# Side-chain edits in a minibinder against a phage tail terminator-like protein

The target is a phage tail terminator-like protein from Sneathiella.

Target sequence: MSYRRIRAALDQSLQDFSGPEIVFPSTAYKPAHGQDYIEVDFNPGTAKSVFLGPSVDREYRGELLLSIRARTVYAAIEIADQLRAHFAPGTVLAFEGLKVTVENSRLGKNRGGVKFVALPLSVNWRSYF

Starting binder sequence: PPFPEKRPFFYEQQAFRRARRQGELTPAQARAIGARVDREMRAALRRLKGRDPVEYVLLRHLRPLFRRMVAEFLAEQAAQ

All structures, and all gains, losses and ties described here, are computed rather than measured.

## 1. Lys6Ile

Lys6Ile, in the binder's first helix, is predicted to be beneficial and is carried forward. Lysine has no stable contact with the target, and isoleucine only grazes target Gln15. The gain may be indirect, since binder Phe3 now rests against target Arg7, Ala8 and Asp11, although some polar contacts elsewhere disappear.

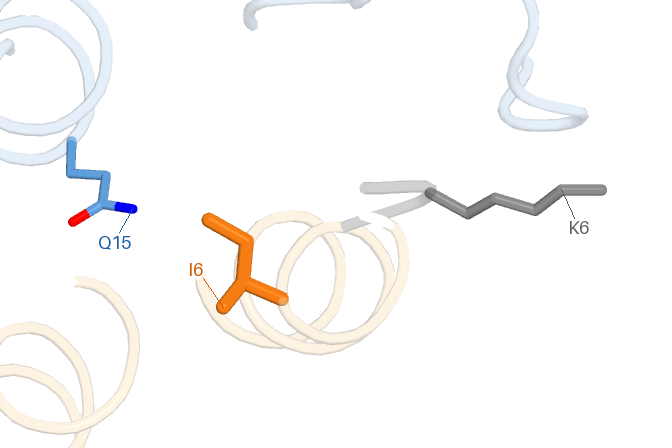
Lys6Ile near target Gln15, with the old binder overlaid on the new pose and the old side chain in gray, the new in orange and the target in blue. Here and below, any dashes link polar atoms that lie close in one sampled model; a bond that most other predictions lack is treated as absent in the text.

## 2. Tyr11Phe

Tyr11Phe is predicted to be neutral and is not kept. This first-helix tyrosine hydrogen bonds to target Thr27 and the backbone of target Phe24. Phenylalanine loses those bonds but lies against the target's loop residues Phe24, Thr27 and Tyr29, suggesting that the ring matters more than the hydroxyl.

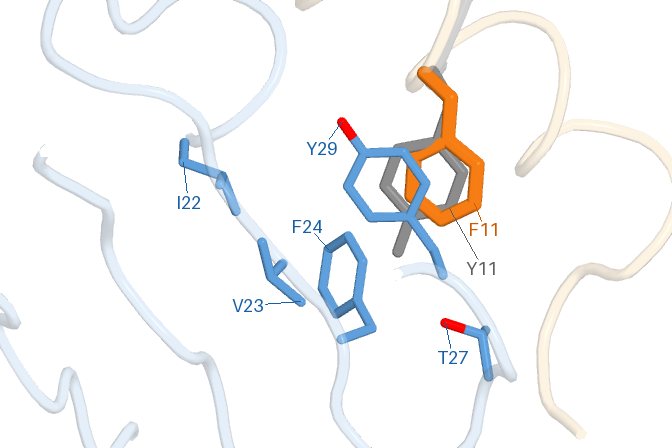
Tyr11Phe with target Phe24, Thr27 and Tyr29.

## 3. Arg7Met + Gln14Ile

Arg7Met + Gln14Ile ranks far worse than the best design so far and is discarded. Binder Arg7 forms a salt bridge with target Asp11, and binder Gln14 hydrogen bonds to the backbone of target Ile22. Neither hydrophobic replacement can supply those interactions, but the variant cannot be placed reliably on the target, and the two effects cannot be separated.

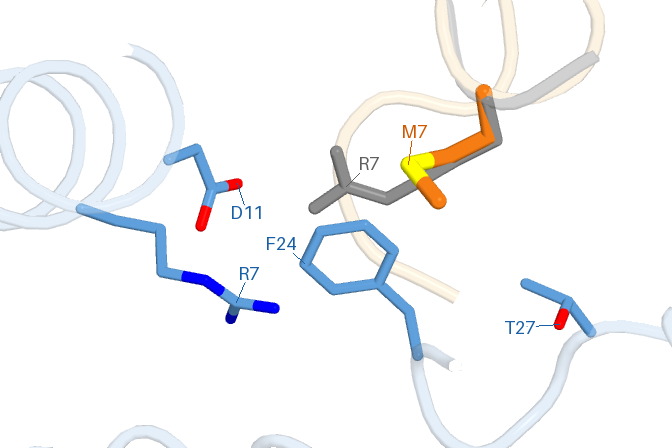
Arg7Met overlaid on the earlier design's pose, with target Arg7, Asp11, Phe24 and Thr27.

## 4. Gln14Lys + His61Trp

With Gln14Lys + His61Trp, the modelled interface deteriorates sharply, and the pair is dropped. Lysine replaces the amide that bonds to target Ile22, while tryptophan adds bulk where the binder's third helix meets target Gln12. Either could disturb the fit, but the resulting pose is too uncertain to tell.

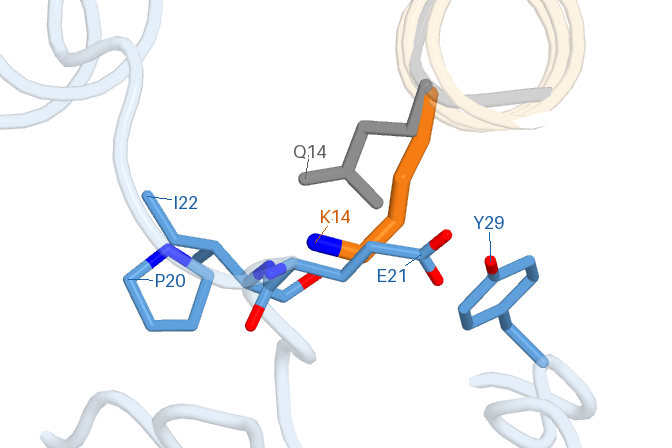
Gln14Lys overlaid on the earlier design's pose, with target Glu21, Ile22 and Tyr29.

## 5. Val57Lys

Val57Lys leaves the ranking essentially unchanged, so valine stays. Both side chains reach from the third helix to target Phe95 and Glu96, and lysine adds a salt bridge to the glutamate. Such a pairing may gain little over each charge's interaction with water.

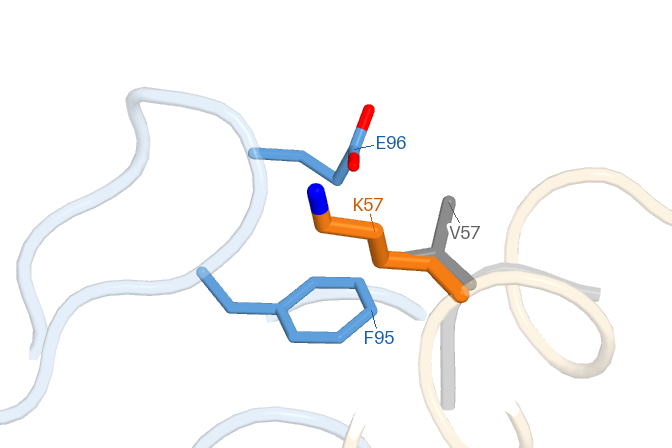
Val57Lys with target Phe95 and Glu96.

## 6. Phe3Leu + Asp52Met

Phe3Leu + Asp52Met is predicted to be strongly deleterious and is rejected. In the binder's N-terminal loop, Phe3 covers target Arg4, Arg7, Ala8 and Asp11, a helical surface that leucine only brushes. In another loop, Met52 gives up the aspartate's salt bridge to target Arg4 and finds no stable partner. Either loss could contribute.

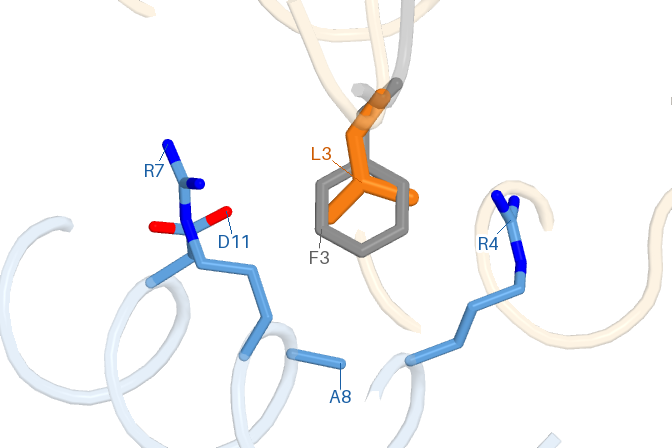
Phe3Leu with target Arg4, Arg7, Ala8 and Asp11.

## 7. Leu58Val

Leu58Val ranks much worse, and leucine is retained. This third-helix position contacts target Ala8, Gln12 and Phe95 with either residue, so the contacts alone do not explain the drop. The shorter valine may fill the space less snugly, and its branching near the backbone is less suited to a helix.

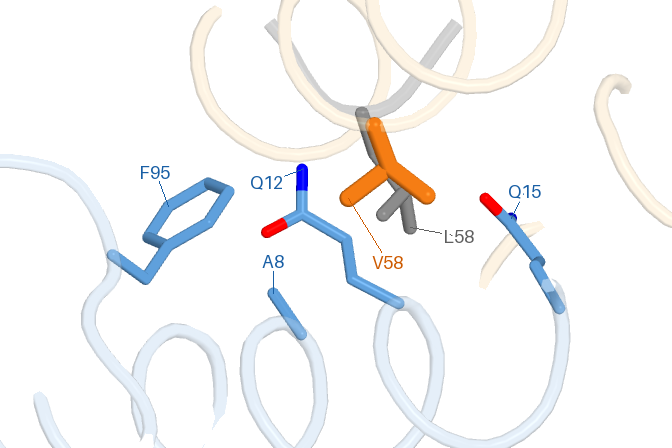
Leu58Val with target Ala8, Gln12, Gln15 and Phe95.

## 8. Arg7Tyr

Arg7Tyr improves the modelled interface and joins Ile6 in the best design so far. The binder's arginine pairs with target Asp11 but also sits near the like charge of target Arg7. Tyrosine hydrogen bonds to Asp11, keeps the contact with target Phe24 and extends it to Thr27. It probably helps by removing repulsion while still offering the aspartate a partner.

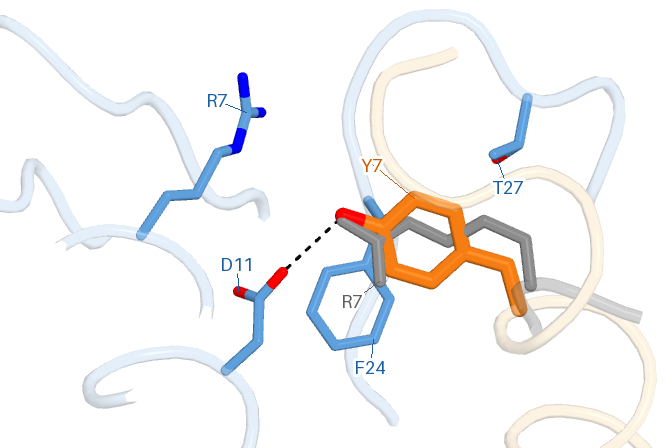
Arg7Tyr with target Arg7, Asp11, Phe24 and Thr27.

## 9. Phe3Leu + Tyr11Ile

The pair Phe3Leu + Tyr11Ile ranks far worse and is set aside. Leu3 again makes only faint contact with the target helix. Ile11 still touches target Tyr29 but loses the packing and hydrogen bonds with target Phe24 and Thr27. Both sites appear to suit a broad ring, though their shares of the loss are unknown.

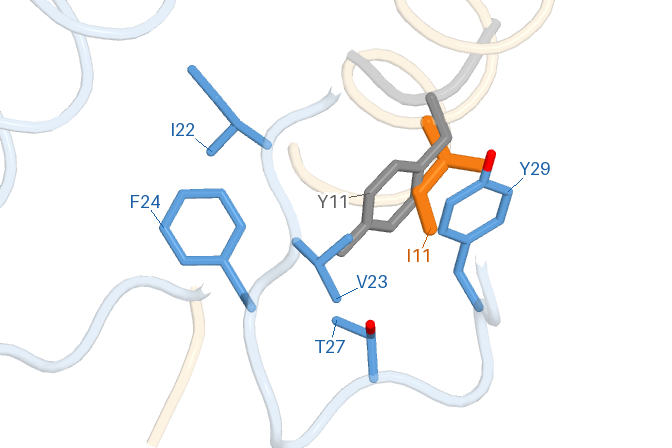
Tyr11Ile with target Phe24, Thr27 and Tyr29.

## 10. Tyr7Met

Tyr7Met causes a large deterioration in the modelled interface, so tyrosine remains. Methionine keeps the contact with target Phe24 but loses target Thr27 and the hydrogen bond to Asp11. Since it too is uncharged, removing repulsion seems insufficient: tyrosine's ring, hydroxyl or both probably matter.

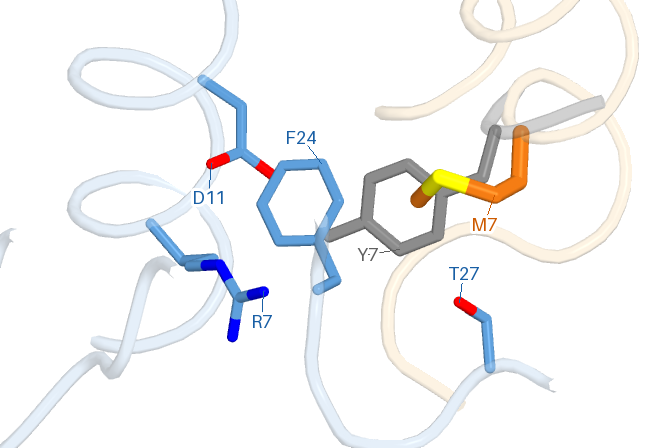
Tyr7Met with target Arg7, Asp11, Phe24 and Thr27.

## 11. Leu65Ile

The predicted effect of Leu65Ile is neutral, and the edit is not adopted. Leucine, in the third helix, lightly touches target Gln15 and Asp16, and isoleucine just reaches Asp16. So marginal a contact plausibly tolerates a change of shape.

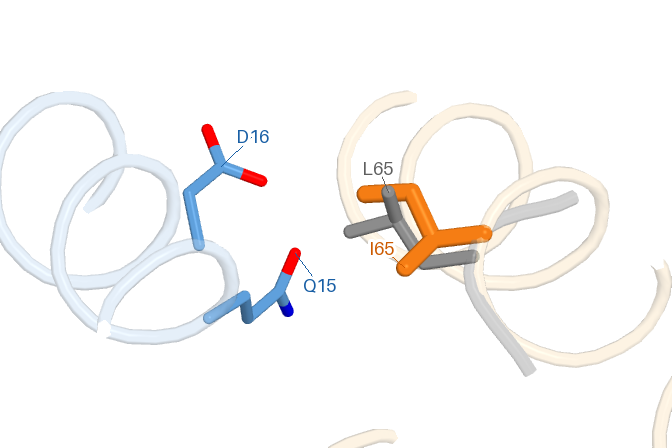
Leu65Ile with target Gln15 and Asp16.

## 12. Phe10His + Val54Ile

Phe10His + Val54Ile ranks better, and both edits are carried forward. In the first helix, the smaller, more polar His10 keeps target Gln15 and Phe24 but lets go of Leu14 and Ile22. In the third, Ile54 extends valine's contact with target Phe95 to Arg4 and Arg5. The backbone of binder Leu58 also gains a hydrogen bond to target Gln15. Fuller packing or a better polar match could explain the gain, but neither edit is tested alone.

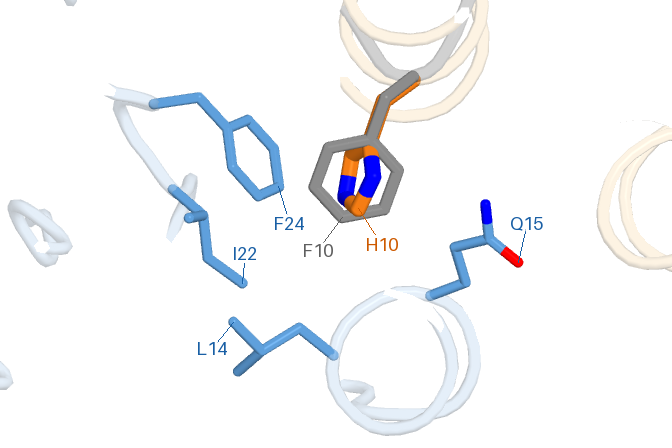
Phe10His with target Leu14, Gln15, Ile22 and Phe24.

## 13. Gln14Lys + Arg17Met

Gln14Lys + Arg17Met, both in the first helix, is predicted to be highly deleterious and is not kept. Lys14 hydrogen bonds to the backbone of target Phe17 in place of Ile22, and Met17 rests on target Ser18, which arginine only skims. Binder His10, Leu58 and His61 all lose contact with target Gln15, suggesting a wider shift that cannot be assigned to one edit.

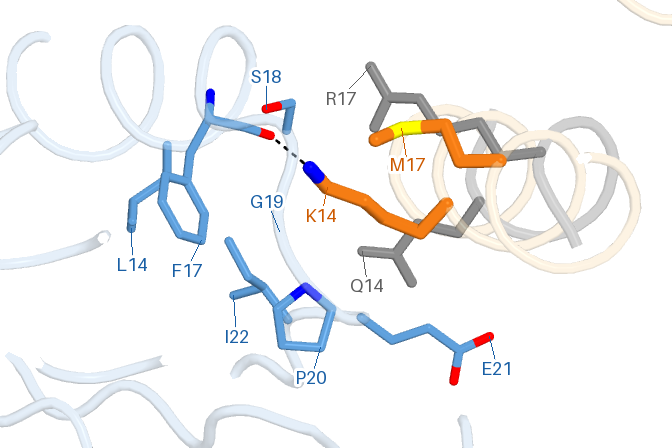
Gln14Lys + Arg17Met with target Phe17, Ser18, Glu21 and Ile22.

## 14. His10Tyr + Glu55Trp

His10Tyr + Glu55Trp ranks far below the best design so far and is discarded. Tyr10 adds contact with target Asp11 and a bond from its backbone to target Gln15. In the third helix, however, Trp55 replaces a salt bridge to target Arg4 with glancing contact, and binder Phe3 loses target Arg4 and Ala8. The missing charge or the added bulk may be responsible.

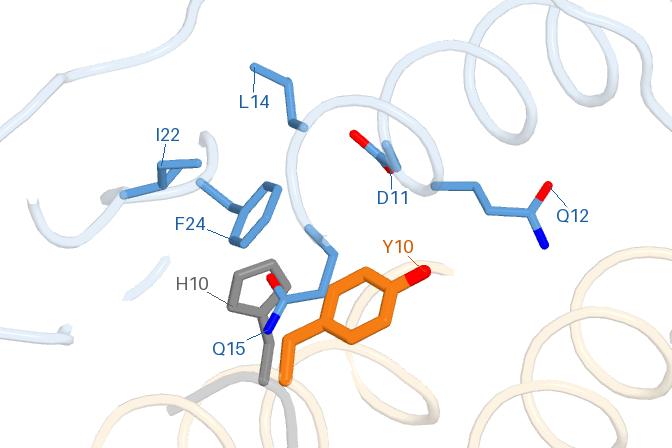
His10Tyr with target Asp11, Gln15 and Phe24.

## 15. Leu62Lys

The modelled interface deteriorates with Leu62Lys, and leucine stays. This third-helix edit trades packing against target Gln15 for a hydrogen bond to it. Meanwhile, binder Tyr7 loses its bond to target Asp11, and the Leu58 backbone loses its bond to Gln15. New contacts, including one from binder His10 to Asp11, apparently do not compensate.

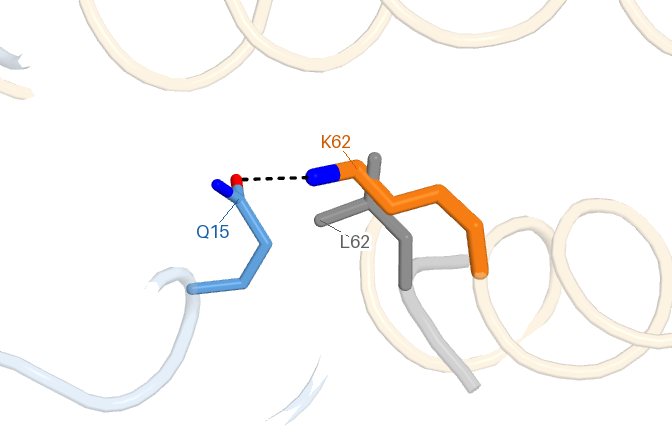
Leu62Lys with target Gln15.

## 16. Pro2Ser

Pro2Ser is predicted to be deleterious and is rejected. Proline, in the N-terminal loop, lies against target Arg7, whereas serine only grazes target Arg4, Arg7 and Pro25. The salt bridge from binder Glu55 to target Arg4 also disappears. Proline's rigid ring may help hold the loop in place.

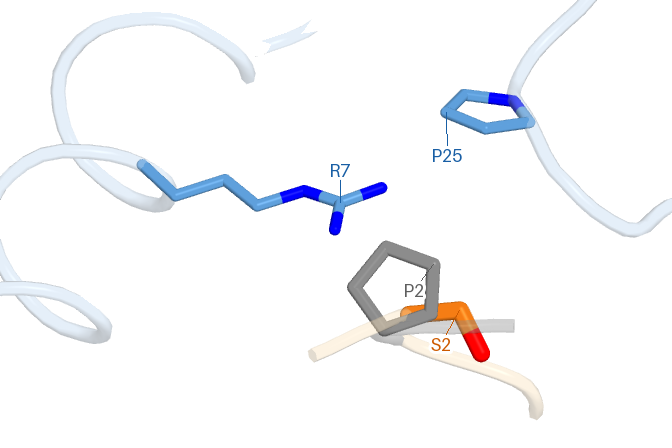
Pro2Ser with target Arg7 and Pro25.

## 17. Tyr11Lys

Tyr11Lys ranks much worse and is dropped. Lysine loses the tyrosine's packing and hydrogen bonds with target Phe24 and Thr27, and scarcely reaches Tyr29. Given the neutral result for phenylalanine, the lost aromatic surface is a likely cause.

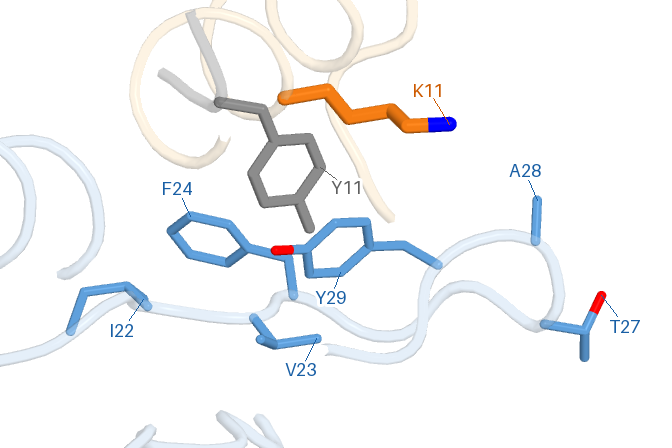
Tyr11Lys with target Phe24, Thr27 and Tyr29.

## What the predictions favor

The best design overall carries Lys6Ile + Arg7Tyr + Phe10His + Val54Ile. It ranks far better than the start, and its interface is predicted with confidence.

Final binder sequence: PPFPEIYPFHYEQQAFRRARRQGELTPAQARAIGARVDREMRAALRRLKGRDPIEYVLLRHLRPLFRRMVAEFLAEQAAQ

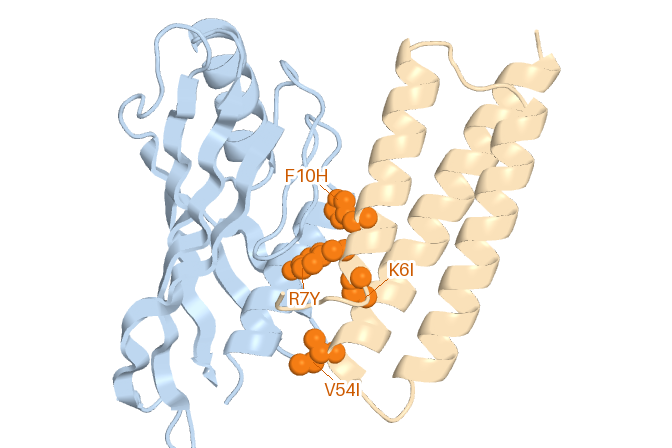
The final complex, with the target in pale blue, the binder in pale orange and the changed side chains as orange spheres.

Against the target loop bearing Phe24, Thr27 and Tyr29, the predictions favor aromatic residues at binder positions 7 and 11. Position 7 does best with tyrosine, which also bonds to target Asp11, while position 11 accepts tyrosine or phenylalanine.

Along the target helix, they favor Pro2 and Leu62 in the binder, Ile6 over lysine, and a full-sized Leu58 beside target Ala8 and Phe95. Binder His10 and Ile54 are supported as a pair. Binder Phe3, Gln14 with its backbone hydrogen bond, and the acidic Asp52 and Glu55 facing target Arg4 look worth keeping, although each is changed only alongside another edit. Binder positions 57 and 65 tolerate the replacements tried.

The changes to avoid are those that shrink close-fitting side chains, remove the aromatic rings at binder positions 7 and 11, or put positive charge near target Arg7. An added salt bridge or hydrogen bond does not by itself improve the prediction.